# Shaping a minibinder against a DUF732 protein

The binder covers a mostly helical surface on its target, a DUF732 domain-containing protein from Mycobacteriaceae. Nonpolar and aromatic side chains offer places to pack, while acidic residues and exposed backbone offer polar partners.

Target sequence: MAVSLGVLTGAQPAWADMTQEDYKFLTTLESIGWTIHDPAVLISQGHMVCNEGLAHGVSWLEMRSTLMGYGYSRDDASLLIHNAVLAYCPTYSHVSDEIYEDLMGGGR

Starting binder, 88 residues: MDIFRVNLEPLRELLKTTDEKTALQYIKYSVRYRLKRLAEQSDIISEEEAEEAAREFAERIDELAREGLSLEEIYRRVMEEARERYFR

Structure prediction before any mutation:
Amino acid sequence: MAVSLGVLTGAQPAWADMTQEDYKFLTTLESIGWTIHDPAVLISQGHMVCNEGLAHGVSWLEMRSTLMGYGYSRDDASLLIHNAVLAYCPTYSHVSDEIYEDLMGGGR
Amino acid sequence: MDIFRVNLEPLRELLKTTDEKTALQYIKYSVRYRLKRLAEQSDIISEEEAEEAAREFAERIDELAREGLSLEEIYRRVMEEARERYFR
Repeated sequence: MAVSLGVLTGAQPAWADMTQEDYKFLTTLESIGWTIHDPAVLISQGHMVCNEGLAHGVSWLEMRSTLMGYGYSRDDASLLIHNAVLAYCPTYSHVSDEIYEDLMGGGR
Repeated sequence: MDIFRVNLEPLRELLKTTDEKTALQYIKYSVRYRLKRLAEQSDIISEEEAEEAAREFAERIDELAREGLSLEEIYRRVMEEARERYFR
């Protein structure tokens, strides 16, 4: 019995690979006003924030710098992290609170 | 093109999976993003004026929430107020 036979031969629409969390992540960025040209890249970077960044003790400020090195503005990098936390790792919701204060309440 | 055009569908999807505090933050982020875009695409306001206006609208959003308006009403109202302020 080939357990993964359907996987090997399956037709795959791009959105069939999206989880509910992926959909939430992209939809919240769109609600802010983003135009999403490459959703796979954004999803990958959202997972990286949670799984390779915050879970390993990397501060969100360091992750912002990394994302800015990829070409994101400071604001866009901050919003990406905020939304990745809420979609993929909500146990880190305090990070999203800090980002909100930095963007909206800190007066910078 | 109307930079303050209201589209409620993403907000409605957000509300299914998040709390009111977070939804208010997204409305504030949406206004901020559009103001920054207005500053980039026109001479109507500077980037610094967009930052100041974003904070003013964030306070306005909190004020409307304290008055008991629903999140959809707040979103519509603040976008209309922004449109009137910059596109009269």

Binder helix 2 supplies most of the contacts, lying against target I32, L79, H82, Y100, L103 and M104. Helix 1 reaches target K24 and S31. All structures and changes in binding here come from computation, not from measurement. Each trial makes one or more swaps in the binder and is compared with the running best, initially the starting design.

## Helix 2 and its neighbours

Q: What does R32Y do in helix 2?

A: The modelled interface deteriorates sharply. Tyrosine still rests against target L103 and M104, but replaces arginine's salt bridge to target D75 with a hydrogen bond. A neutral hydroxyl is probably a poorer partner for that carboxylate.

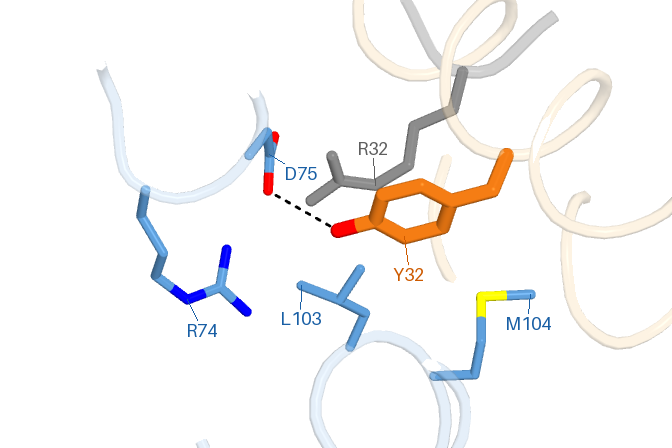
R32Y near target R74, D75, L103 and M104, with the old side chain gray, the new one orange and target residues blue. The close-ups each come from a single predicted structure, whose polar contacts are dashed; only those that persist from model to model count as bonds in the text.

Q: How does Q25N/S30F/A58Y fare across helices 2 and 3?

A: It is predicted to destabilize the complex greatly. Originally, binder Q25 lies against target Y100, binder S30 meets target I32, and binder A58 grazes target M104. The variant cannot be placed reliably, so its contacts offer no explanation.

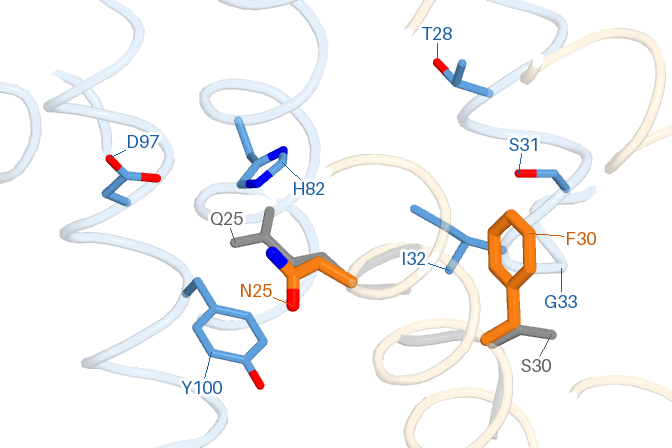
Q25N and S30F laid onto the earlier pose, near target S31, I32, H82 and Y100.

Q: What about Q25N alone?

A: The modelled interface deteriorates severely, again with no dependable placement. Asparagine keeps the amide but is one carbon shorter, which suggests that glutamine's reach toward target Y100 matters.

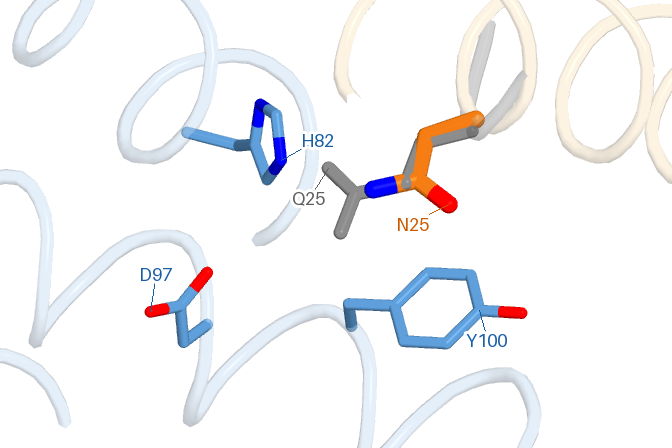
Q25N laid onto the earlier pose, with target H82, D97 and Y100.

Q: What follows from E13A/Y29H/E51Q, in helices 1, 2 and 3?

A: A large destabilization is predicted. Histidine 29 retains target H82 and Y100 and finds I99 and the S96 backbone, but gives up tyrosine's contacts with I32, L79, L103 and M104. Binder position 13 stays peripheral, while E51Q trades a like-charge approach to target D75 for a hydrogen bond to the target L103 backbone. Lost nonpolar packing is a plausible cause, though no swap is isolated.

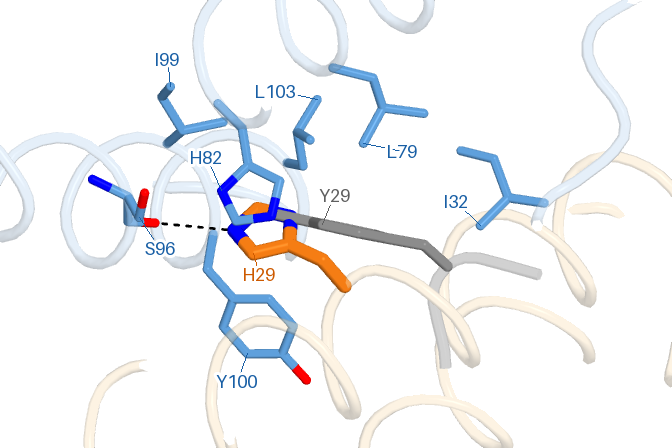
Y29H among target I32, L79, H82, S96, I99, Y100 and L103.

Q: How does A58Y behave by itself in helix 3?

A: The modelled interface deteriorates markedly. Tyrosine presses against target M104, which alanine only grazes, but the binder shifts and its K21 loses a salt bridge to target D97. The ring may be too bulky for the original arrangement.

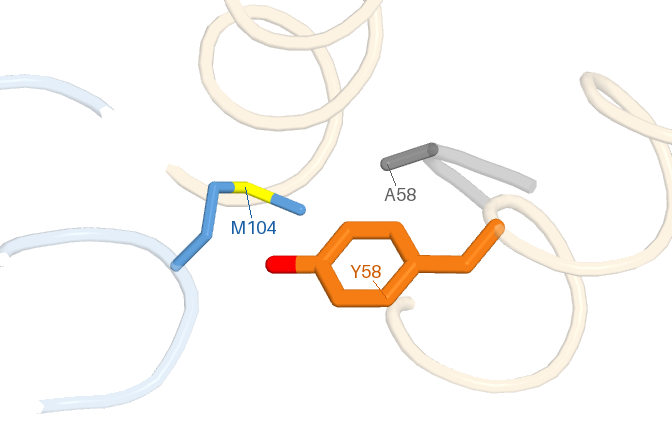
A58Y beside target M104.

Q: What happens with K28R in helix 2?

A: The modelled interface improves, and K28R joins the running best. Arginine keeps the hydrogen bond to target Y100 without lysine's packing there. Elsewhere, binder S30 gains a hydrogen bond to the target S31 backbone. That may help, since the contacts at position 28 do not explain the gain.

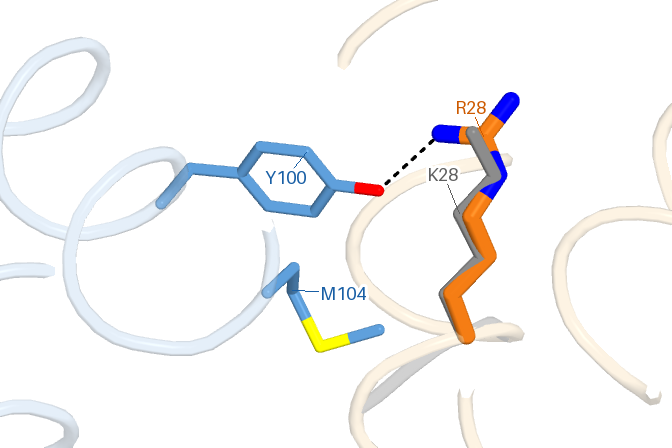
K28R beside target Y100 and M104.

Q: What is the effect of R32L, one helical turn along?

A: It is predicted to destabilize the complex strongly. Leucine lies against target Y100, L103 and M104, but the salt bridge to target D75 disappears and the binder shifts. Nonpolar contact apparently cannot replace the charge pair.

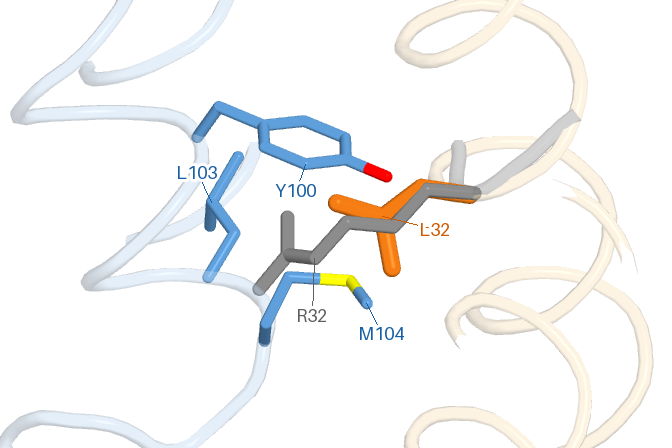
R32L with target Y100, L103 and M104, the old binder laid onto the new pose.

## The flanking helices and position 32

Q: What does P10A/R28K/A54V do across the first three helices?

A: The combination is predicted to stabilize the complex and becomes the running best, undoing K28R. Alanine 10 touches target E30 and S31, as proline does. The restored lysine hydrogen-bonds to target Y100 and packs against it and M104. Valine 54 also reaches target M104, where alanine has no steady contact. Better cover of this methionine may outweigh binder K36's lost salt bridge to target D75, but the credit belongs to the set.

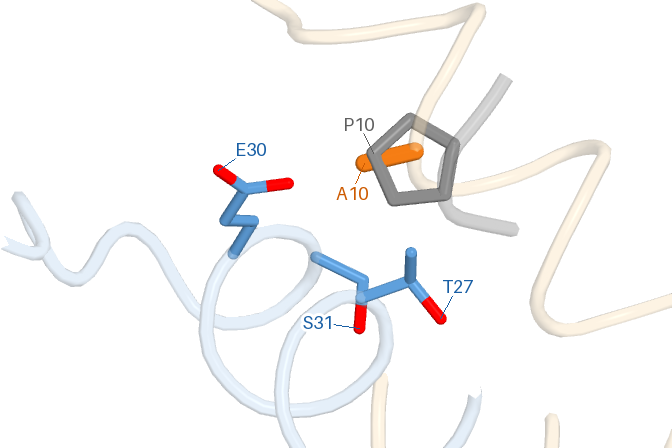
P10A beside target T27, E30 and S31.

Q: How does helix 2 respond to R32G?

A: The modelled interface deteriorates heavily. Glycine loses arginine's salt bridge to target D75, its hydrogen bond to the target L103 backbone and its packing against L103 and M104. Binder K36 pairs with D75 again, evidently without compensating. Glycine may also loosen the helix.

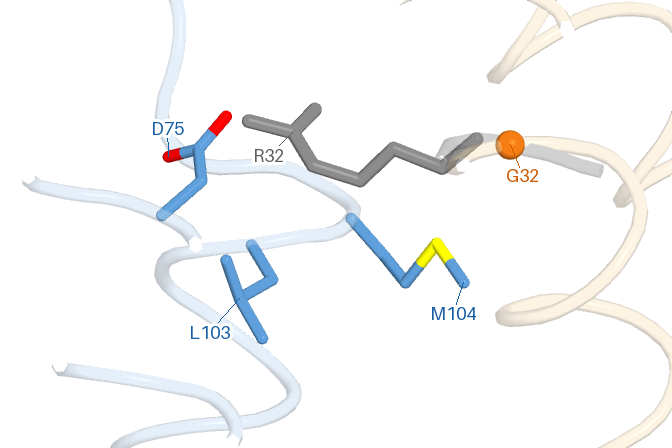
R32G with target D75, L103 and M104.

Q: What comes of N7E/A10R/R34Y, spanning a loop and helices 1 and 2?

A: The complex is predicted to be greatly destabilized. Arginine 10 adds a salt bridge to target E30 and contact with T27, while binder position 7 stays marginal and position 34 loses its faint contacts. Binder E13, S30 and R32 each lose an interaction too. The new charge pair seems unable to offset these scattered losses, and no single swap can be blamed.

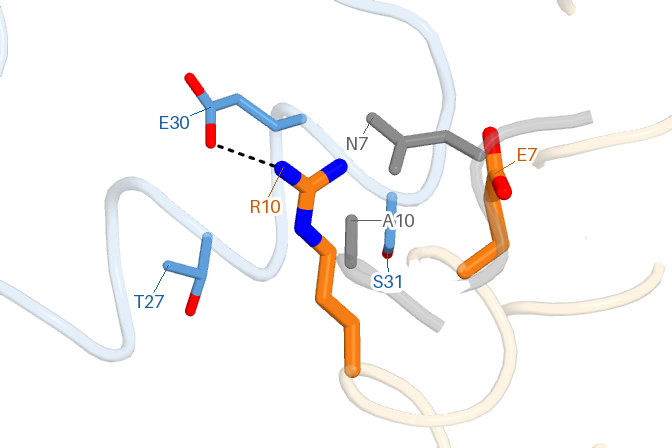
A10R and N7E near target T27, E30 and S31.

Q: What does R32Y do in the present running best?

A: Once more the modelled interface deteriorates sharply. Tyrosine touches target D75, L103 and M104 and hydrogen-bonds to D75, but lacks both the salt bridge and the bond to the L103 backbone. The repeated result points to a preference for positive charge.

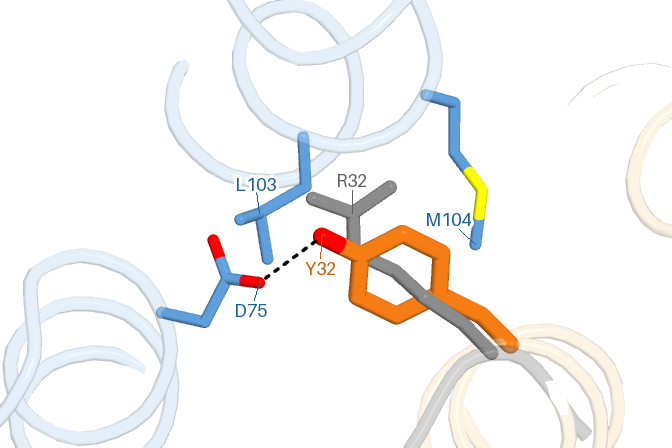
R32Y with target D75, L103 and M104.

## The middle of helix 2

Q: How does Y29F compare?

A: It is predicted to destabilize the complex severely. Phenylalanine packs against the same target residues but cannot make tyrosine's hydrogen bond to target H82. Binder Y26 bonds to H82 instead, and binder K21 loses its salt bridge to target D97. The hydroxyl appears to matter alongside the ring.

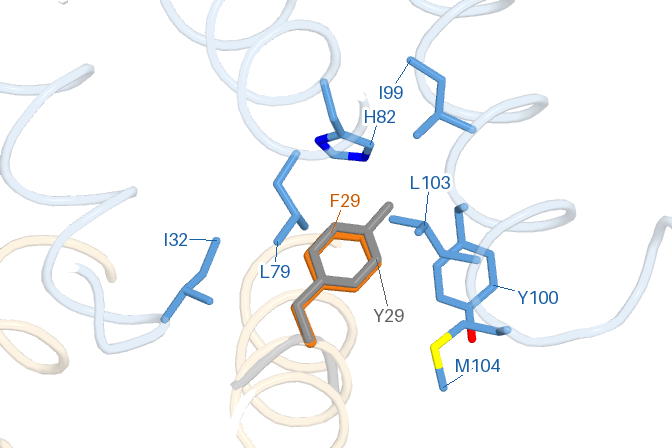
Y29F among target I32, L79, H82, Y100, L103 and M104.

Q: And K28V, one residue earlier?

A: The modelled interface deteriorates. Valine preserves contact with target Y100 and M104 but cannot hydrogen-bond to the tyrosine. Lysine and arginine both do, so a long side chain with a donor tip probably suits this position.

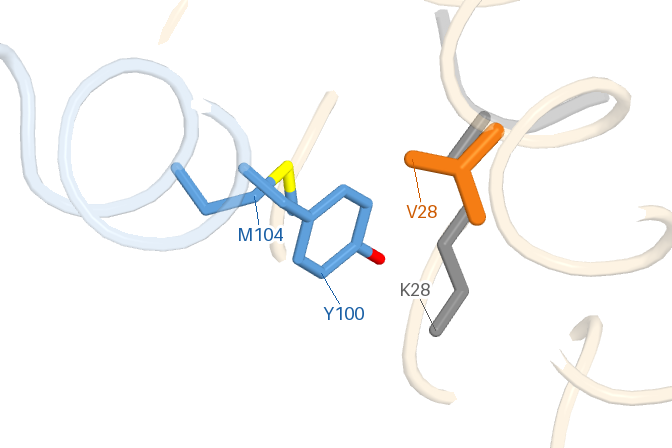
K28V beside target Y100 and M104.

Q: What results from R32K?

A: The swap is predicted to destabilize the complex. Lysine keeps the salt bridge to target D75 and the bond to the target L103 backbone, but no longer packs against M104. Arginine's broad, flat tip may be what lets it combine charge pairing with fuller packing.

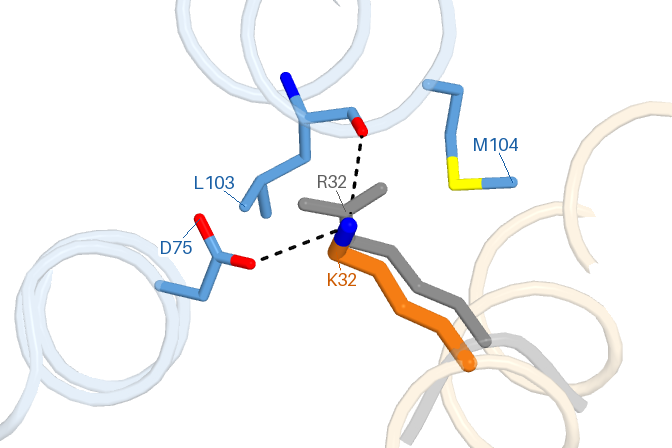
R32K with target D75, L103 and M104.

## Around target S31 and I32

Q: What does A10N do in helix 1?

A: The modelled interface deteriorates greatly. Alanine touches target E30 and S31, whereas asparagine retains only S31. So small a change hardly explains the result, though asparagine's low preference for helices could contribute.

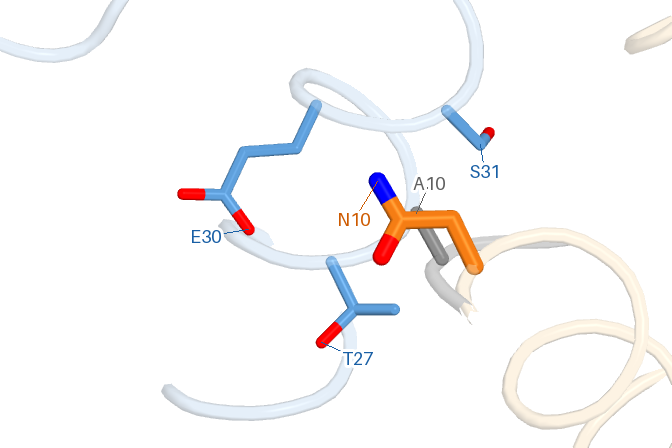
A10N beside target T27, E30 and S31.

Q: How does Y29K fare in helix 2?

A: Strong destabilization is predicted. Tyrosine spans the target from I32 to M104, and with lysine the binder's position becomes uncertain. A flexible, charged chain is presumably a poor substitute for a ring in these largely nonpolar surroundings.

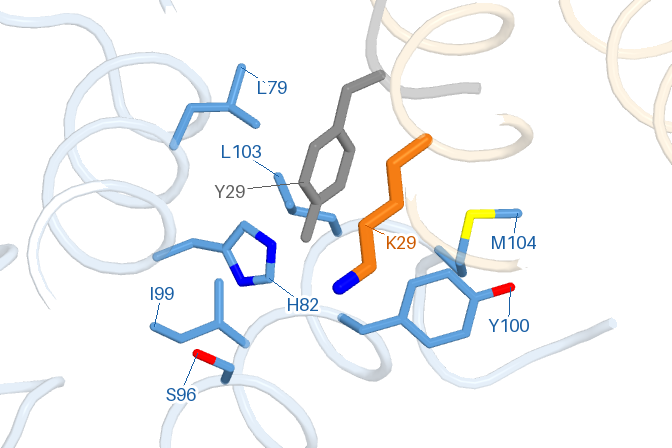
Y29K laid onto the earlier pose, near target L79, H82, Y100, L103 and M104.

Q: What happens with L11F in helix 1?

A: The modelled interface improves, and the swap is carried forward. Phenylalanine settles against target S31, which leucine only brushes. Binder Y75 takes over from binder S30 in hydrogen-bonding to the S31 backbone, and binder T17 gains a hydrogen bond to target K24. The larger side chain may fill this edge more snugly.

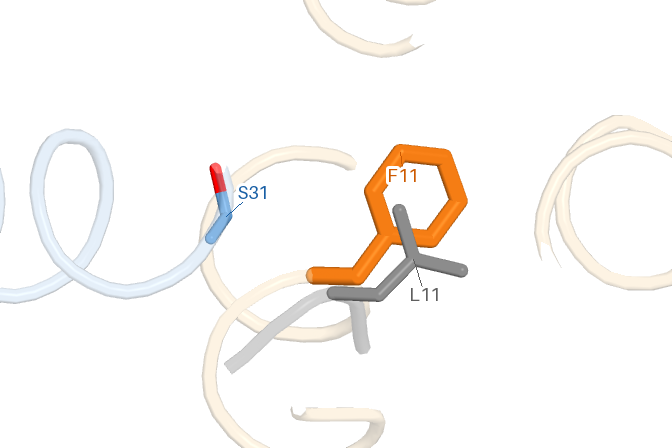
L11F beside target S31.

Q: What is the effect of Y33H in helix 2?

A: The modelled interface is essentially unchanged, and the running best keeps tyrosine. Both rings lie against target I32, G33 and W34, suggesting that either can cover this patch.

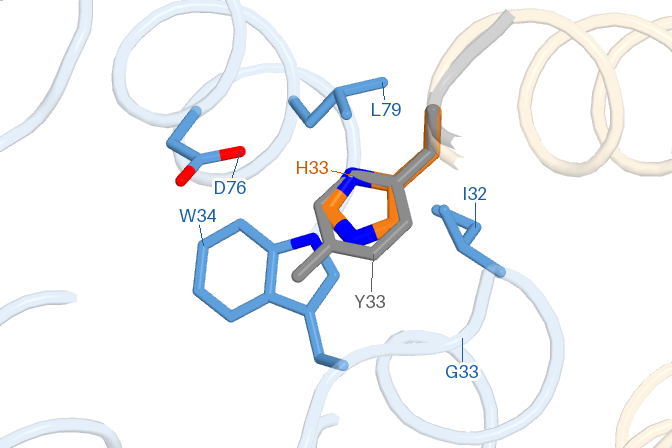
Y33H with target I32, G33, W34, D76 and L79.

## The whole interface

The overall best design carries P10A/L11F/A54V, and its confidently modelled interface is greatly improved over the start.

Final binder: MDIFRVNLEAFRELLKTTDEKTALQYIKYSVRYRLKRLAEQSDIISEEEAEEAVREFAERIDELAREGLSLEEIYRRVMEEARERYFR

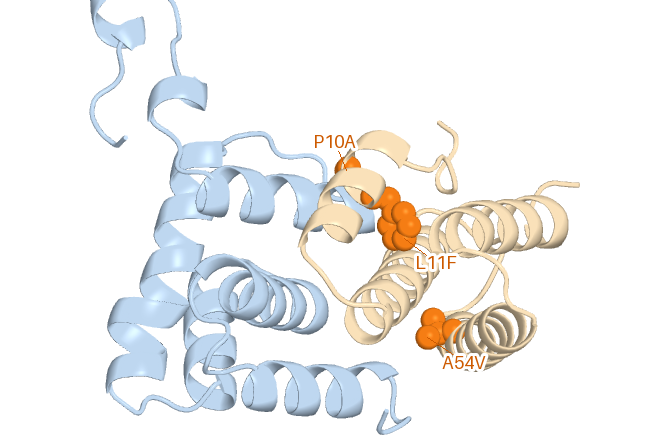
The final complex, with the target pale blue, the binder pale orange and the side chains that differ from the start as orange spheres.

The predictions favor keeping the binder's helix 2 core: glutamine at 25 to reach target Y100, a long hydrogen-bond donor at 28, tyrosine at 29 for broad packing and a bond to target H82, and arginine at 32 to pair with target D75 while covering L103 and M104. Binder Y26 also packs widely, though it is never varied, and position 33 accepts tyrosine or histidine.

On the binder's flanks, they favor phenylalanine at 11 against target S31, along with alanine at 10 and valine at 54, a pair tested only together. They argue against shortening Q25, replacing Y29 or R32 even with close relatives, and placing asparagine at 10, valine at 28 or tyrosine at 58.